Engineer: This site on Mesorhizobium TonB, an energy transducer, mixes exposed hydrophobic side chains and glycines with charged neighbours. How does a minibinder cover the greasy parts while satisfying the polar ones?

The target is MADEKRGTADGEDRSAQAASKGKRQKEAGTAAEDNYRGDVFRKLGSVNRTLPPSLQLAARNNAVVTFVIGRKGNINELRILETSGSAAFDQAALGIVRKAAPFPPIPPQAANANLEFETEIGPF

The starting binder is MDEFERAVAAATSGNYDFTPEQLVRMYEILNENSDRLFVAYFRMSKREKRHFRKASRLALKAYVAAQQ

Modelled complex:
């Protein structure tokens, strides 16, 4: 005899309280996403120090890369959006992202299940 | 302010009056702390990024020259 009736949801919606909670959850999800983006940038930077200076000199500009991180920290997409002016540096920039993967899982509080990145990769 | 923070402040100042020795040291500090640099760079204003790119390029050139 282990019959325990679970409480039912009351029939009343919390008007102002629900709106306030929804706004807070959105703001918390945005903060979690911003923190996650910072972690991604830090990890990219830690790999970036492996680039030889002579290769960095070959670039006329930063490469702009775009990639998508899935919920498990996997890379779904990765491509050059704006060339550095050096094919060798552009390939190295893509390599930086691949070497930094897998990234941490996207936190469940984040607003999006997939996060798109558009980032500059040195020489800065 | 630690050494990295000072290097970033110098590189974003818009003042490029550095000796070759100062530029080599700037490159070394920024490269050794590139994890912090990636975060700092994305937090920079557009103006700060313009200044930083110029200073960091000078530092890179000085570092490569010093190895020869």
């Amino acid at each position: 005899m282990a019959d325990e009736k679970r409480g039912t949801a009351d029939g009343e919606d919390r008007s102002a309280q629900a709106a306030s909670k929804g706004k807070r959850q959105k703001e918390a999800g945005t903060a979690a996403e911003d923190n996650y983006r910072g972690d991604v940038f830090r990890k990219l930077g830690s790999v970036n120090r492996t680039l030889p200076p002579s290769l960095q000199l070959a670039a006329r500009n930063n490469a702009v890369v775009t990639f998508v991180i899935g919920r498990k920290g996997n890379i779904n997409e990765l491509r050059i959006l704006e060339t550095s002016g050096s094919a060798a540096f552009d390939q190295a920039a893509l390599g930086i992202v691949r070497k930094a993967a897998p990234f941490p899982p996207i936190p469940p509080q984040a607003a999006n299940a997939n996060l798109e990145f558009e980032t500059e990769i040195g020489p800065f | 302010m630690d050494e990295f923070e000072r290097a970033v402040a110098a590189a974003t100042s818009g003042n490029y009056d550095f000796t070759p020795e100062q530029l080599v040291r700037m490159y070394e500090i920024l490269n050794e702390n590139s994890d912090r640099l990636f975060v700092a760079y994305f937090r920079m204003s557009k103006r700060e990024k313009r200044h930083f790119r110029k200073a960091s390029r000078l530092a890179l050139k000085a570092y490569v020259a010093a190895q020869q």

Analyst: It uses its second and third helices. Every structure and binding effect here comes from computation, not experiment.

Engineer: What happens to binding if the binder takes asparagine 31 to aspartate and glutamate 32 to asparagine?

Analyst: Predicted binding decreases. Both new residues hydrogen-bond to target Arg49, with the backbone bond passing from position 32 to 31. These contacts don't explain the loss.

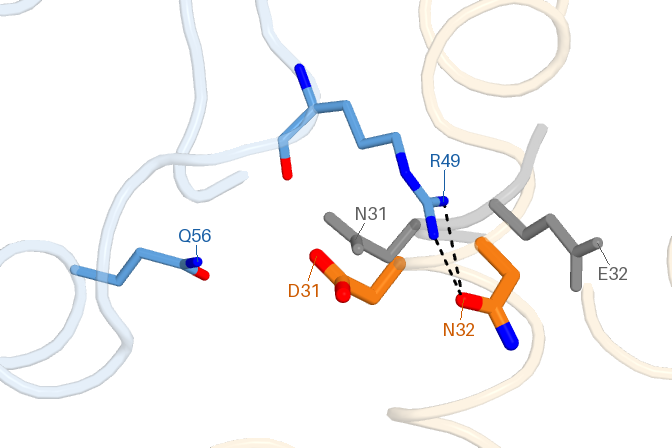
Asparagine 31 to aspartate and glutamate 32 to asparagine, with old side chains gray, new ones orange, and target Arg49 and Gln56 blue. Here and below, any dashes link polar atoms that lie close in one sampled model; the text goes by what most predictions agree on, which may be fewer bonds.

Engineer: Would it bind better or worse after leucine 37 to tyrosine?

Analyst: Far worse, as modelled. Leucine only grazes target Phe124, while tyrosine hydrogen-bonds to the backbone there and at target Gly122. But binder Ser56 loses its bond to Phe124, and binder Ser34 and Asp35 lose packing, suggesting the ring unsettles the fit.

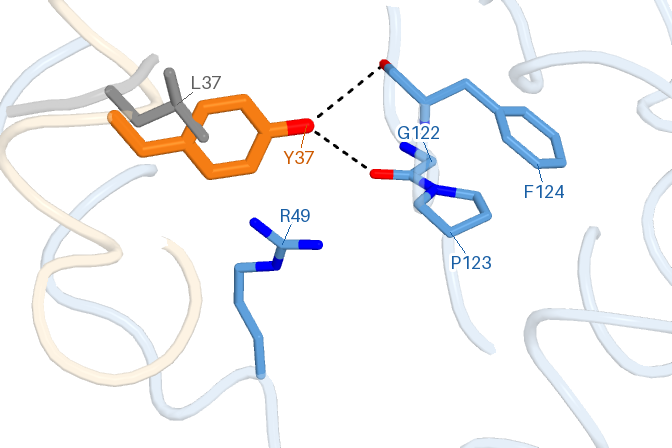
Leucine 37 to tyrosine, with target Gly122 and Phe124.

Engineer: Predict target engagement after tyrosine 27 to glutamine and arginine 53 to glutamine.

Analyst: Expect much weaker engagement. Position 53 still rests against target Phe124, joined by binder Leu37, but position 27 loses its hydrogen bond to target Gln56. That may matter, though neither mutation is isolated.

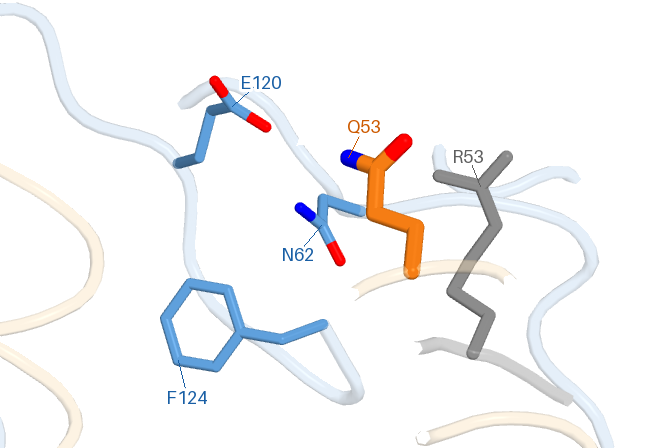
Arginine 53 to glutamine, with target Asn62, Glu120 and Phe124.

Engineer: What happens with arginine 36 to leucine and phenylalanine 38 to leucine?

Analyst: Predicted binding drops sharply. Position 36 has no lasting contact either way. Binder Phe38 nestles among target Phe41, Leu44, Gly45, Asn48, Ile121 and Phe124. Leucine misses Asn48 and Ile121, so it probably underfills this hollow.

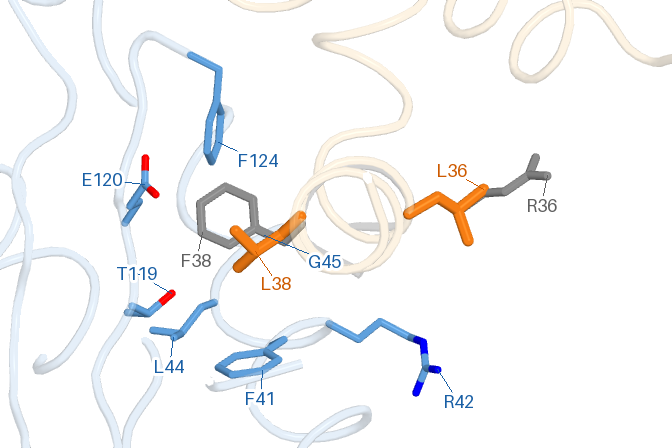
Arginine 36 to leucine and phenylalanine 38 to leucine, with target Phe41, Leu44 and Phe124.

Engineer: Better or worse after lysine 49 to tyrosine?

Analyst: Far worse, by prediction. The lysine, on helix 3, only brushes target Glu120, yet the mutant has no reliable bound arrangement. So slight a contact leaves the cause unclear.

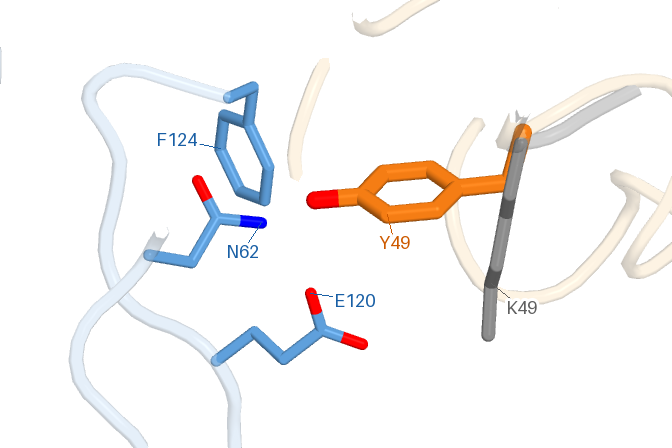
Lysine 49 to tyrosine, overlaid on the parent's pose, with target Glu120.

Engineer: How should asparagine 31 to threonine and arginine 57 to leucine affect engagement?

Analyst: It is predicted to weaken greatly. Position 31 stays marginal. Binder Arg57 hydrogen-bonds to the backbone of target Leu57 and Ala59, which a leucine side chain cannot do, making that the likelier cause.

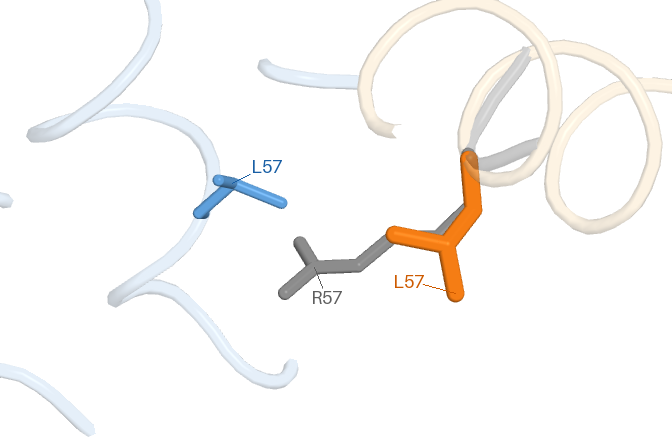
Arginine 57 to leucine beside target Leu57, with the parent overlaid on the mutant's pose.

Engineer: Suppose I introduce phenylalanine 38 to serine and tyrosine 63 to valine?

Analyst: Computed binding decreases. Valine keeps the contact with target Pro53, but serine vacates the hollow. The binder shifts, bringing its Tyr27 and Leu30 onto target Phe124, perhaps in partial compensation.

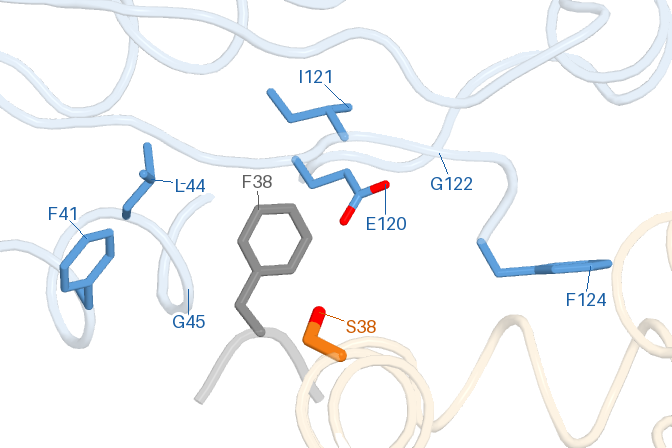
Phenylalanine 38 to serine, with target Phe41, Ile121 and Phe124.

Engineer: Would tyrosine 27 to valine with arginine 53 to glutamate bind better or worse?

Analyst: Neither, it is predicted to be similar. The pose shifts, and binder residue 27 trades its bond to target Gln56 for packing against target Phe124. Residue 53 leaves that ring to hydrogen-bond to target Asn62, near the like charge of target Glu120. Gains and losses may cancel, and the parent stays.

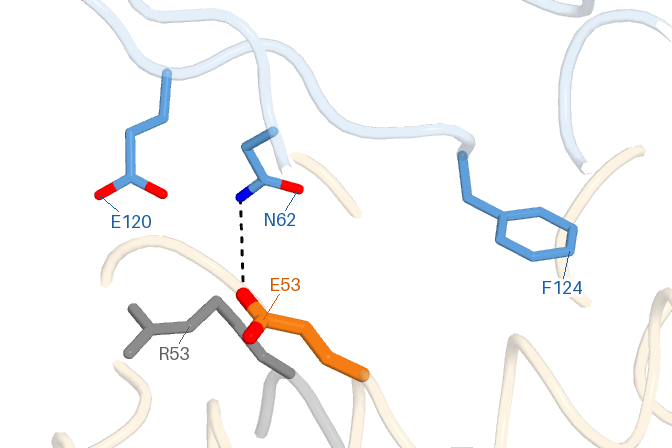
Arginine 53 to glutamate, with target Asn62, Glu120 and Phe124.

Engineer: Predict the consequence of serine 34 to tryptophan and leucine 60 to lysine.

Analyst: Expect far weaker engagement, with no dependable pose. Binder Ser34 sits against target Gly45, and binder Leu60 covers target Pro53, Gln56 and Leu57. Bulk at the first spot or charge at the largely nonpolar second could be responsible.

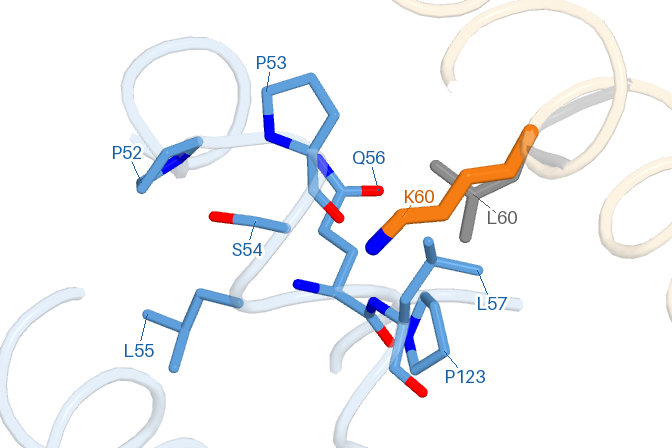
Leucine 60 to lysine, overlaid on the parent's pose, with target Pro53, Gln56 and Leu57.

Engineer: What do phenylalanine 38 to arginine and arginine 57 to tyrosine do to binding?

Analyst: Modelled binding falls steeply. Binder Arg38 hydrogen-bonds to target Thr119 and the Glu120 backbone but keeps only part of the ring's packing. Binder Tyr57 lacks arginine's backbone bonds. New polar contacts apparently cannot repay those losses.

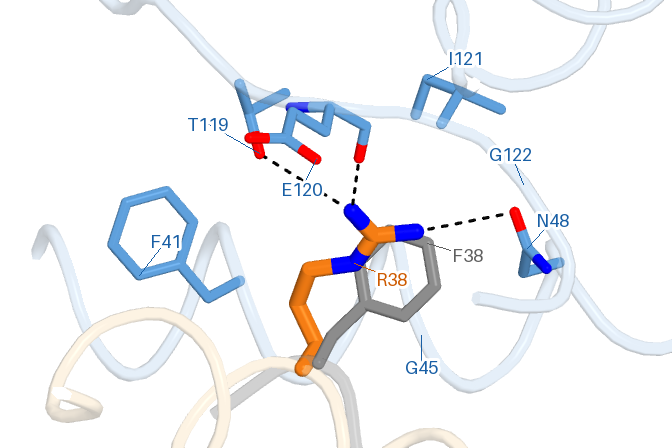
Phenylalanine 38 to arginine, with target Phe41, Thr119 and Glu120.

Engineer: Is lysine 49 to leucine better or worse?

Analyst: Far worse, the prediction says. Like tyrosine, leucine leaves the binder without a trustworthy placement. Both remove a positive charge near target Glu120, so electrostatics may contribute, though the contacts don't establish it.

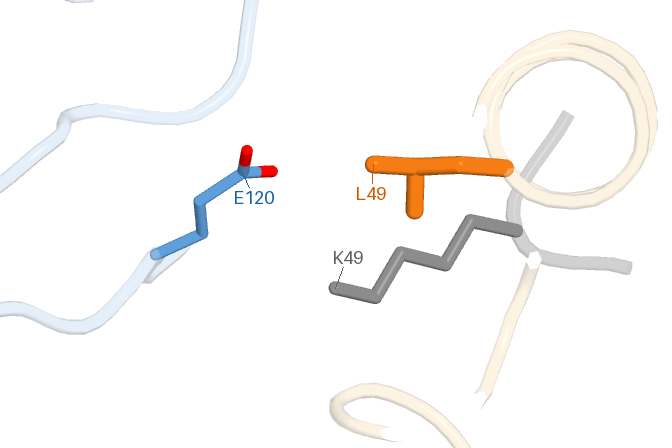
Lysine 49 to leucine, with target Glu120.

Engineer: What is your forecast for phenylalanine 42 to tyrosine?

Analyst: Stronger predicted engagement. The ring still lies against target Phe41, and binder Val39 gains packing with target Gly38. The hydroxyl has no evident partner, so a subtle reseating of helix 2 may explain it. This mutant becomes the parent.

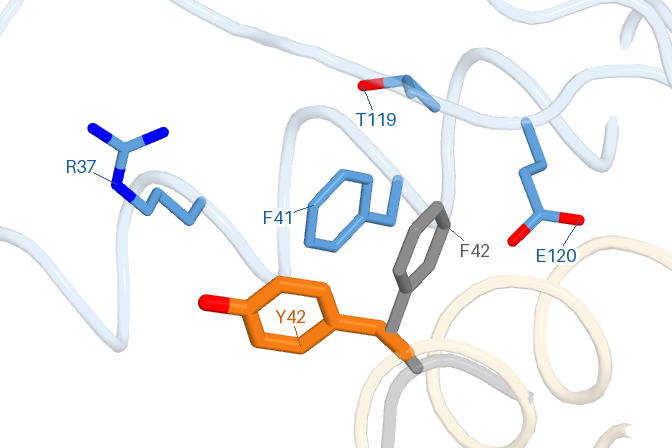
Phenylalanine 42 to tyrosine, with target Arg37 and Phe41.

Engineer: What happens if I add serine 56 to tyrosine?

Analyst: Predicted binding decreases. Tyrosine hydrogen-bonds to target Gln56 and contacts target Pro123 and Phe124, but gives up serine's bond to the Phe124 backbone. Binder Arg57 also loses its hold on target Leu57, so a small side chain seems to fit better.

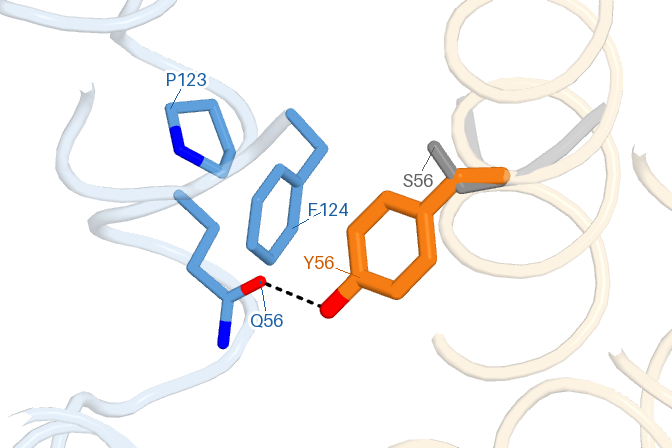
Serine 56 to tyrosine, with target Gln56, Pro123 and Phe124.

Engineer: Better or worse with asparagine 31 to histidine and serine 34 to asparagine?

Analyst: Better, as computed. Position 31 goes from skimming target Arg49 to lying against it and bonding to its backbone. Binder Asn34 swaps serine's bond to the target Gly45 backbone for one to target Asn48, while touching Gly45 and Arg49. Either mutation could supply the gain, and both carry forward.

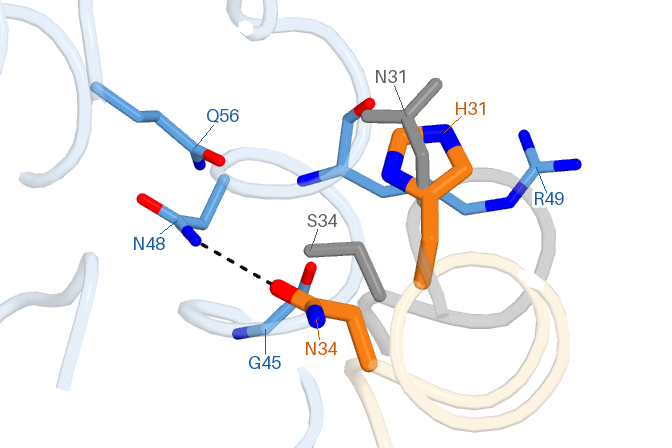
Asparagine 31 to histidine and serine 34 to asparagine, with target Gly45, Asn48 and Arg49.

Engineer: Predict engagement after tyrosine 27 to leucine.

Analyst: Expect it to be much weaker. In this parent the tyrosine only lightly touches target Pro53 and Gln56, and leucine makes no stable contact. That hardly explains so large an effect.

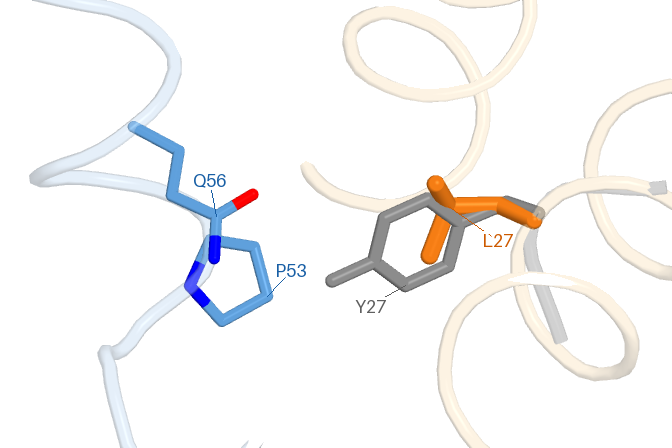
Tyrosine 27 to leucine, with target Pro53 and Gln56.

Engineer: And if I pair tyrosine 27 to leucine with tyrosine 41 to glutamine?

Analyst: Predicted binding falls far below the parent's, and the pose is uncertain. Binder Tyr41 normally hydrogen-bonds to target Asn62 and Glu120 and leans on target Phe124. Losing that could hurt, but the mutation at 27 is already damaging alone.

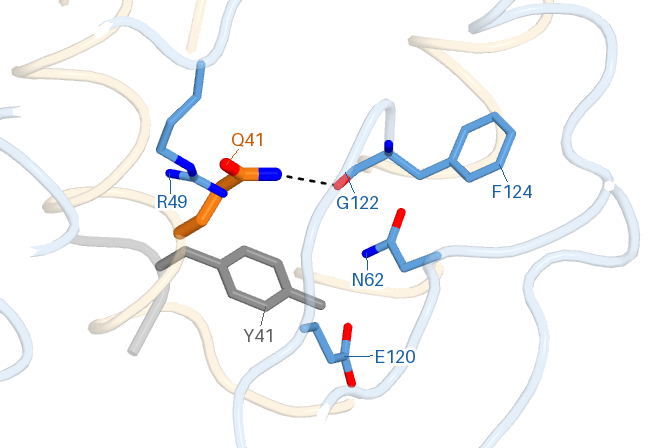
Tyrosine 41 to glutamine, with target Asn62, Glu120 and Phe124.

Engineer: Would tyrosine 42 to glutamine bind better or worse?

Analyst: Neither, modelled binding is similar. Glutamine still contacts target Phe41 and adds a hydrogen bond to target Thr119, perhaps offsetting binder Val39's lost contact with Phe41. The parent keeps tyrosine.

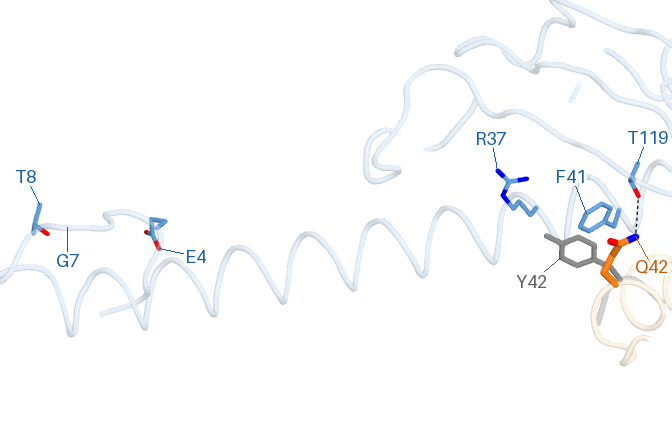
Tyrosine 42 to glutamine, with target Phe41 and Thr119.

Engineer: Which design is best overall?

Analyst: The one combining asparagine 31 to histidine, serine 34 to asparagine and phenylalanine 42 to tyrosine. It is predicted to bind far better than the start, with a confidently modelled interface.

Its sequence is MDEFERAVAAATSGNYDFTPEQLVRMYEILHENNDRLFVAYYRMSKREKRHFRKASRLALKAYVAAQQ

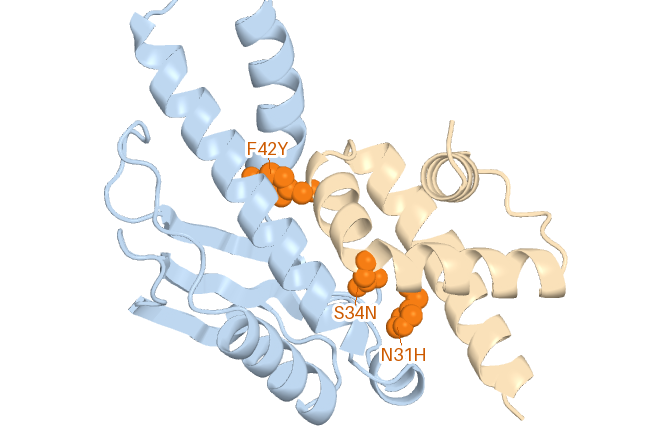
The final complex, with the target pale blue, the binder pale orange and the changed side chains as orange spheres.

Engineer: So what does this target want from a binder?

Analyst: On binder helix 2, the predictions favor Phe38 filling the hydrophobic hollow, with Tyr41 reaching target Asn62 and Glu120. They favor the polar pair His31 and Asn34 beside target Asn48 and Arg49. Position 42 suits a side chain that packs and has a polar tip, either tyrosine or glutamine.

On binder helix 3, the favored design keeps small Ser56 and long Arg57 bonding to target backbone, while hydrophobic Leu60, Tyr63 and Val64 cover the patch around target Pro53 and Leu57.

The predictions discourage tyrosine at binder positions 37 and 56, and caution against replacing binder Lys49 or Tyr27 just because their contacts look slight. Extra hydrogen bonds seem a poor trade when they displace existing packing or backbone bonds.